Engineer: A binder must pay for stripping water from a protein surface by matching its greasy groups, polar atoms and charges. Here that surface belongs to the flagellar assembly factor FliW of Nitratidesulfovibrio vulgaris.

The target sequence is: MARQNEIEIQTRIGRQRITLDKIIHFPRGLAGFEGRHDFTLLQLREGAPFLVLQSLDDPGLGLLVADPYSFLTDYQIRVGDPEQRLLKLENIRQVAVLVTVSIPAGQPEKTALNLTGPILINHRARIGLQVPQTDASLPPQFYLHMDDANGSTTVRRKASPPAAGEDKGDVQE

The starting 74-residue minibinder is: MKSPFGNFVELLAKQFEKEGGSKEEFKEYFKNQGELFIPKPSDKEEAKEAKKELKEILKELEKEIEEEKKKKKQ

The two are predicted to dock like this:
């Protein structure tokens, strides 16, 4: 290489090499980590719906996140005009949506996607923002299929009822 | 040594322990639910490959559990 575009960082999944264009700036940080502004997404396995959102400043800070649309067809979020401006959205198709994942100690069968604090990323602008959802009808968690008495692996594609949702369909103009 | 995915699963196990769980509990969870963490297979060949990878990771978890037992025994 004539010039290095990569840096090596320490992460929760060991040492990783990333290109500088994979660094995502969070101007407001994340809930509980408001002072951490630079993150990258670490892909755990090609095509897997799970990633680690890793702080560049704190090797111990890496959140397990998931693409909720690998599991849900009806997840709708709202992104107001101020959030769209912070994300520098030219159109809503620029936004990727991620949610955090919990695996509770003592009850790992209650592994869940946390639906009320989606993390939005404009990869082109390299800006991310966590956007709290205040819709009382939105369940706070979507449980990944953990209580299968037969031992088969089934992802819950059949969440009860709400209307079909697109990640873009609830963006304000 | 370990794949990036194997390292991630080990990290999940450590996070689970930090929250009060045991590595044995996590192993049982992963045995039953590990397919949640990999791409949904599109055919029988991908399903077989996914199951093979999950079995390898379970072997690694069991090895770590046995090594931790030996260290406690001194």
């Amino acid at each position: 290489m004539a010039r290095q575009n990569e840096i090596e960082i320490q992460t929760r999944i060991g040492r990783q090499r990333i290109t500088l264009d994979k660094i995502i700036h969070f101007p407001r940080g994340l809930a509980g980590f408001e002072g951490r502004h630079d993150f990258t997404l670490l892909q755990l396995r090609e095509g897997a719906p799970f990633l680690v959102l890793q702080s560049l400043d704190d090797p111990g800070l890496g959140l397990l996140v998931a693409d909720p649309y690998s599991f849900l067809t009806d997840y709708q979020i709202r992104v107001g005009d101020p959030e769209q401006r912070l994300l520098k959205l030219e159109n809503i198709r620029q936004v990727a949506v991620l949610v955090t994942v919990s695996i509770p100690a003592g009850q790992p069968e209650k592994t869940a996607l946390n639906l009320t604090g989606p993390i939005l990323i404009n990869h082109r602008a390299r800006i991310g923002l966590q956007v709290p959802q205040t819709d009382a009808s939105l369940p706070p968690q979507f449980y990944l299929h953990m209580d299968d008495a037969n031992g088969s692996t089934t992802v819950r594609r059949k969440a009860s009822p709400p209307a079909a949702g697109e990640d873009k369909g609830d963006v304000q103009e | 040594m370990k794949s990036p995915f194997g390292n991630f699963v080990e990290l999940l196990a450590k996070q689970f322990e930090k929250e009060g769980g045991s590595k044995e509990e996590f192993k049982e969870y992963f045995k039953n639910q590990g397919e949640l963490f990999i791409p949904k297979p599109s055919d029988k060949e991908e399903a077989k490959e996914a199951k093979k990878e999950l079995k390898e990771i379970l072997k690694e978890l069991e090895k770590e559990i046995e090594e931790e037992k030996k260290k406690k025994k001194q």

Analyst: Every structure and binding effect here is computed rather than measured. Each variant is compared with the parent sequence, the best design so far.

Engineer: The starting binder has no reliably predicted placement, so its loop residue I38 has no assignable contacts. Is the I38V variant a weaker or stronger partner?

Analyst: Probably weaker, by prediction. The binder remains unplaced, so no contacts explain it.

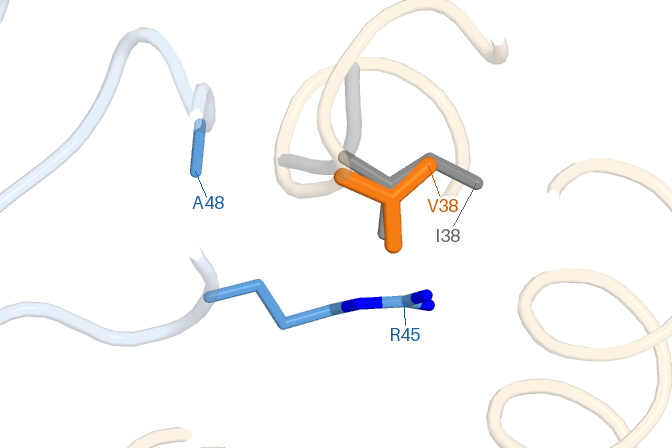
I38V near target R45 and A48, with the old side chain gray, the new one orange and target residues blue. Here and below, any dashes link polar atoms that lie close in one sampled model; a bond that most other predictions lack is treated as absent in the text.

Engineer: L11Y and L12F in binder helix 1 come with E53Y in helix 3, all at positions without known partners. Would you keep this variant or drop it?

Analyst: Drop it; predicted binding suffers. The added rings yield no dependable complex, and their effects can't be separated.

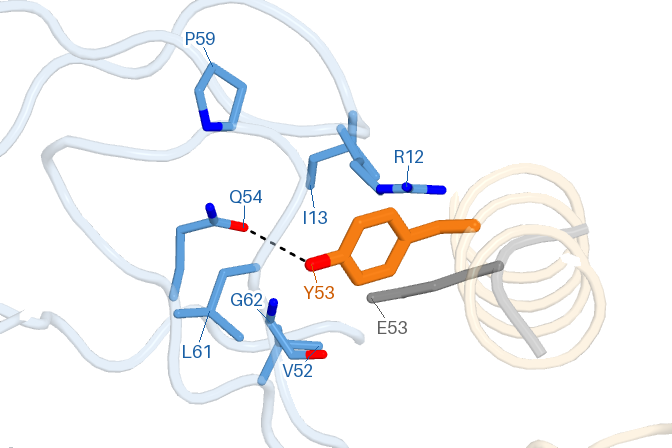
E53Y near target R12, I13 and V52, with the old binder laid onto the new pose.

Engineer: F5, in binder helix 1, also lacks defined contacts. Does F5K strengthen the binder's hold?

Analyst: No, modelled binding gets weaker. With the placement still uncertain, the cause is unclear.

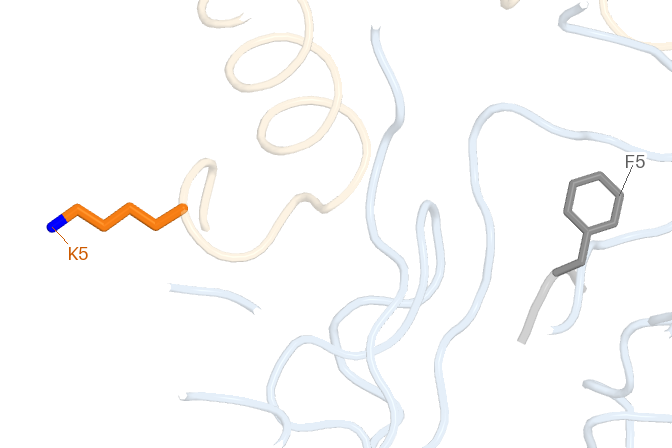
F5K, with the old binder laid onto the new pose and no target residue close enough to draw.

Engineer: F16, further along that helix, has no established partner either. Is the F16Y variant weaker or stronger?

Analyst: Stronger, the prediction suggests, and it becomes the parent sequence. Y16 rests against target loop residues I103, P104, A105 and P108 and hydrogen-bonds to the backbone of target G106. Tyrosine adds only a hydroxyl, which likely fixes the ring in place through that directional bond.

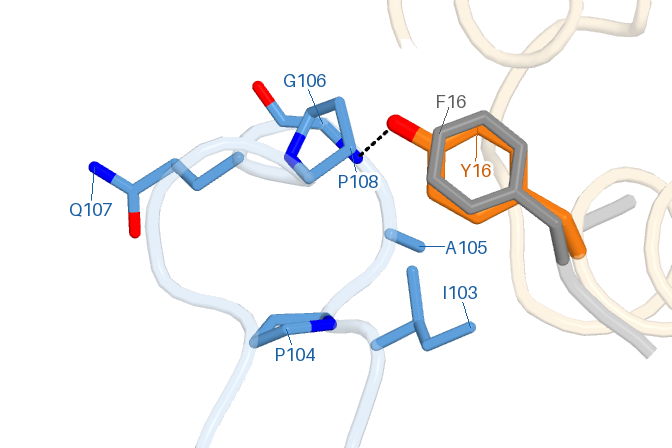
F16Y beside target I103 through P108, with the old binder laid onto the new pose.

Engineer: Its neighbour Q15 just grazes target R12. Would you keep Q15E or drop it?

Analyst: Drop it; predicted binding suffers badly, and the binder loses its defined placement. An acid near arginine sounds attractive, so the contacts don't explain this.

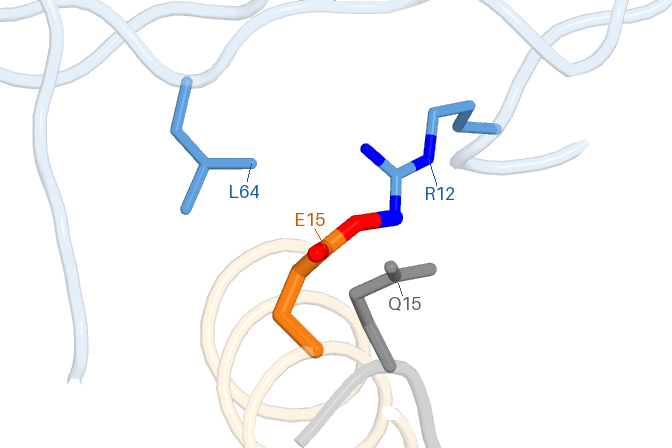
Q15E with target R12 and L64.

Engineer: E35, in binder helix 2, lies against target M146. Does E35L strengthen the hold?

Analyst: No, computed binding gets far weaker, and no reliable complex emerges. Leucine ordinarily suits methionine, so that contact offers no explanation.

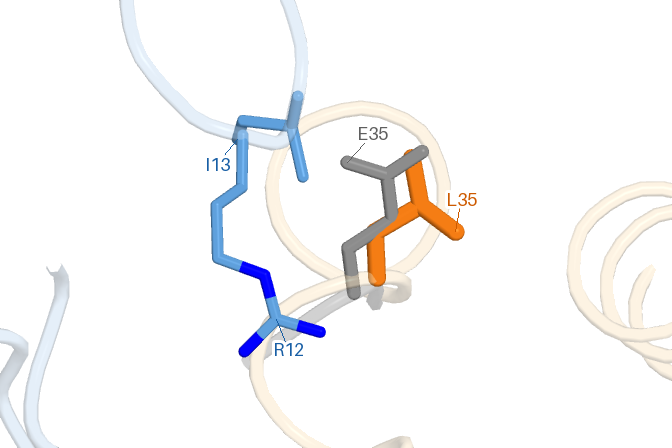
E35L near target R12 and I13, with the old binder laid onto the new pose.

Engineer: Binder P4 in helix 1 brushes target I13 and L44. L36 in helix 2 meets target L144 and M146, and loop residue P39 meets target R45, G47 and A48. Is the P4Y, L36W, P39I variant weaker or stronger?

Analyst: Weaker in the model, with no settled placement. Extra bulk or lost proline rigidity could be responsible, but no single change can be blamed.

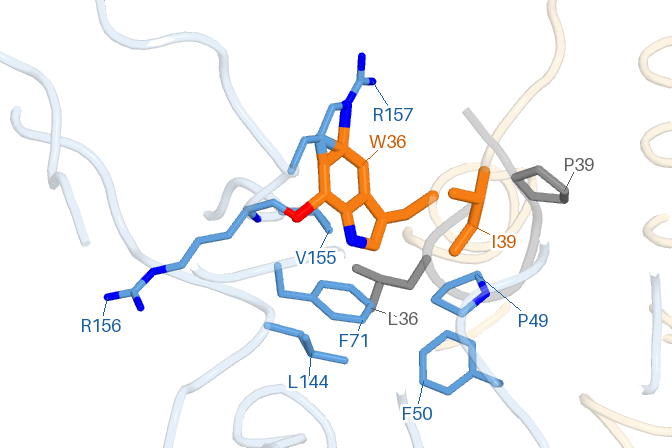
L36W and P39I with target P49, F50, F71, L144 and V155.

Engineer: In binder helix 2, Q33 touches and hydrogen-bonds to target H145 and M146, the latter through its backbone, while E35 touches M146. Would you keep Q33M with E35L?

Analyst: Drop the pair; predicted binding suffers. The binder shifts, bringing M33 against target I103, P108 and M146, and L35 against target D148. Despite gains elsewhere, binder Y16 loses target I103 and P104, so disturbing that anchor may be the cost.

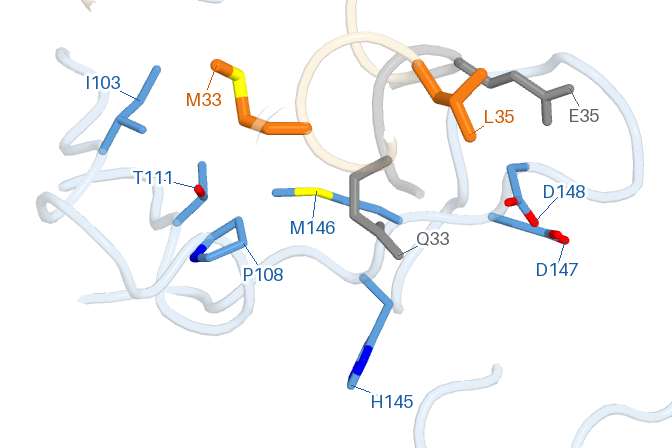
Q33M and E35L with target I103, P108, H145, M146 and D148.

Engineer: Back to binder P39, in the loop against target R45, G47 and A48. Does P39K strengthen the hold?

Analyst: No, binding is expected to be far weaker, and the placement becomes uncertain. Both variants replacing this proline fare worse, suggesting that its compact, rigid ring suits the spot.

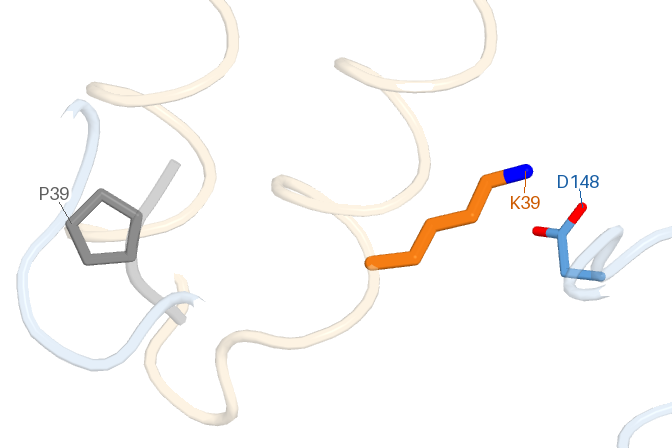
P39K near target D148, with the old binder laid onto the new pose.

Engineer: Binder loop residue I38 now leans on target R45. Is the I38L variant weaker or stronger?

Analyst: Slightly stronger, by prediction, so it carries forward. L38 still meets R45, but the binder shifts. Its E25 reaches target G106 and its Y29 hydrogen-bonds to target H145, while several contacts with target M146 disappear. Moving the side chain's branch outward may let the binder settle differently.

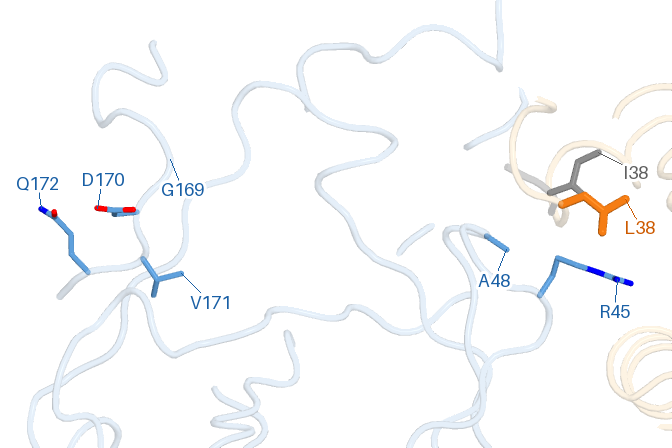
I38L with target R45, A48 and G169 through Q172.

Engineer: Binder L11 in helix 1 touches target R12 and I13, Q33 hydrogen-bonds to target H145, and L38 meets target R45. Would you keep L11F, Q33M and L38M together?

Analyst: Either way; predicted binding hardly shifts, and the parent sequence stays. F11 touches only target R12, M33 lies against target H145 and T153, and M38 keeps R45 while its backbone bonds to target R157. Binder K18 also nears the like-charged R12. Gains and losses may cancel.

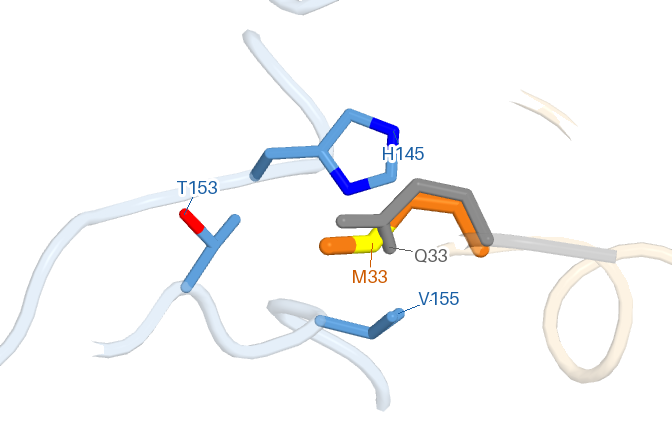
Q33M with target H145, T153 and V155.

Engineer: N7, in binder helix 1, sits against target I13, with L11 and Q33 placed as before. Do N7R, L11F and Q33M strengthen the hold?

Analyst: Yes, modelled binding strengthens greatly, and all three carry forward. R7 retains I13, F11 spreads across target R12, I13 and V52, and M33 only skims target L144 and H145. Binder L12 gains target L64, and Y29 gains target I103. Better nonpolar burial may explain it. This differs from the previous variant at both 7 and 38, so R7 can't take sole credit.

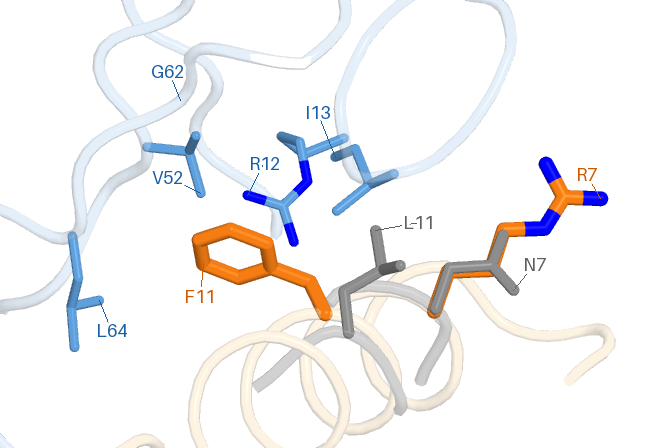
L11F and N7R with target R12, I13, V52, G62 and L64.

Engineer: Binder P4 lightly touches target L44, and loop residue G20 brushes target A105. Is the P4D, G20Y variant weaker or stronger?

Analyst: Far weaker, the prediction says, with no trustworthy placement. Such light contacts explain little, though replacing proline and glycine could upset the backbone's shape.

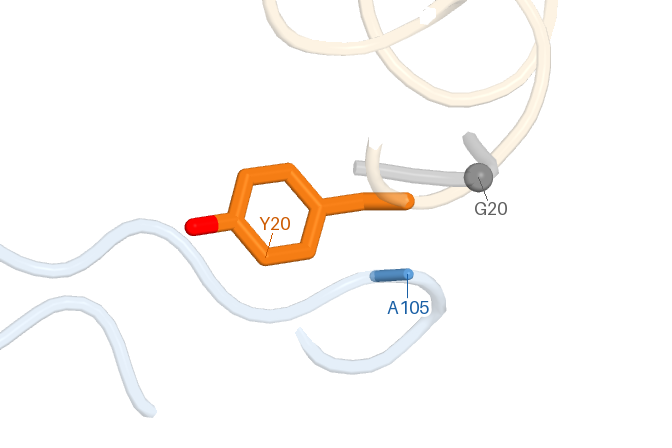
G20Y beside target A105.

Engineer: Binder Y16 holds the target loop around G106, loop residue G21 grazes target A105, and F37 in helix 2 meets target F50. Would you keep Y16W, G21M and F37L?

Analyst: Drop them; computed binding suffers severely, and the complex becomes ill-defined. Losing the tyrosine hydroxyl is a plausible cause, but either accompanying change could matter.

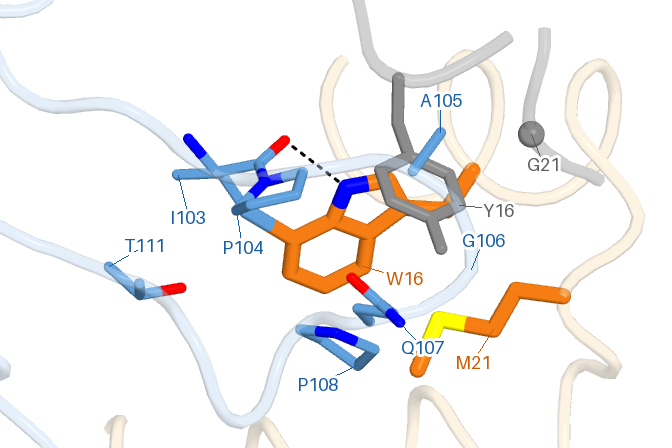
Y16W and G21M with target I103 through P108 and T111.

Engineer: In binder helix 1, K14 has no consistent partner, and Q15 now hydrogen-bonds to target R12. Do K14E and Q15E strengthen the hold?

Analyst: Yes, predicted binding strengthens, and both stay. Each glutamate forms a salt bridge with R12. Binder M33 gains target T153, and L36 gains target V155 and a backbone bond to R157, though Y29 loses target I103. Charge pairing likely helps, yet Q15E alone did badly earlier. Its value may depend on replacing the neighbouring lysine, or on the intervening changes.

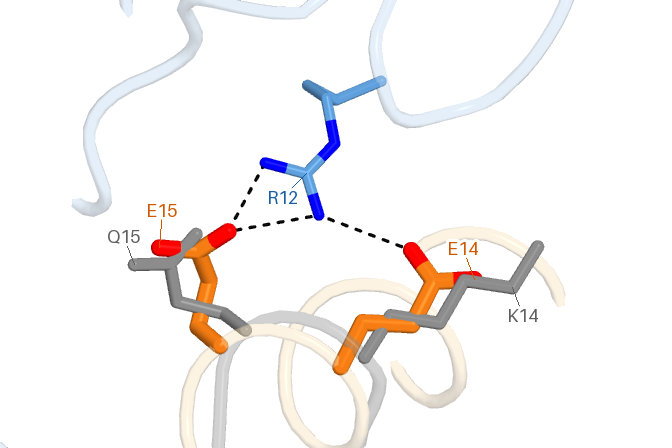
K14E and Q15E with target R12.

Engineer: Which design comes out best overall?

Analyst: That one, carrying N7R, L11F, K14E, Q15E, F16Y, Q33M and I38L. It has a confidently modelled interface and is predicted to bind far better than the start.

Its sequence is: MKSPFGRFVEFLAEEYEKEGGSKEEFKEYFKNMGELFLPKPSDKEEAKEAKKELKEILKELEKEIEEEKKKKKQ

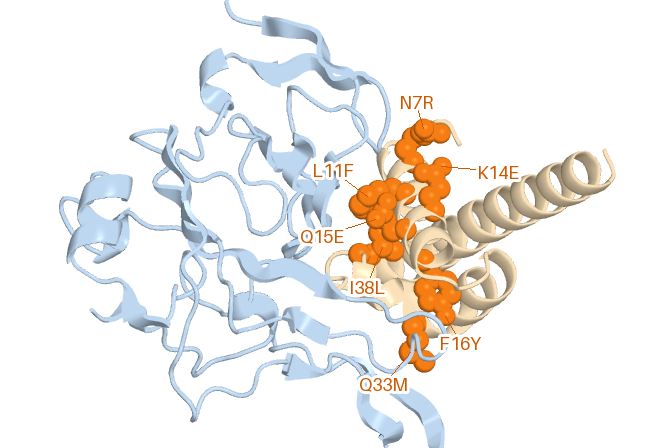
The final complex, with the target pale blue, the binder pale orange and side chains that differ from the start as orange spheres.

Engineer: What does this target want from a binder?

Analyst: The predictions favor tyrosine at binder position 16, offering a ring and a hydroxyl to the target loop around G106. They favor nonpolar F8, F11 and L12 over the patch formed by target I13, L44, V52 and L64, with R7 alongside and paired acids at 14 and 15 facing target R12.

In binder helix 2, they favor Y29 hydrogen-bonding to target T111 and H145, M33 beside H145, and greasy L36 and F37 around target F50. In the following loop, leucine at 38 and proline at 39 meet target R45, which also pairs with binder E53.

They disfavor replacing P39, putting leucine at 35, and the combinations that put bulky residues in place of G20 or G21. They also favor judging each change in context, since one that hurts alone can belong to a better design later.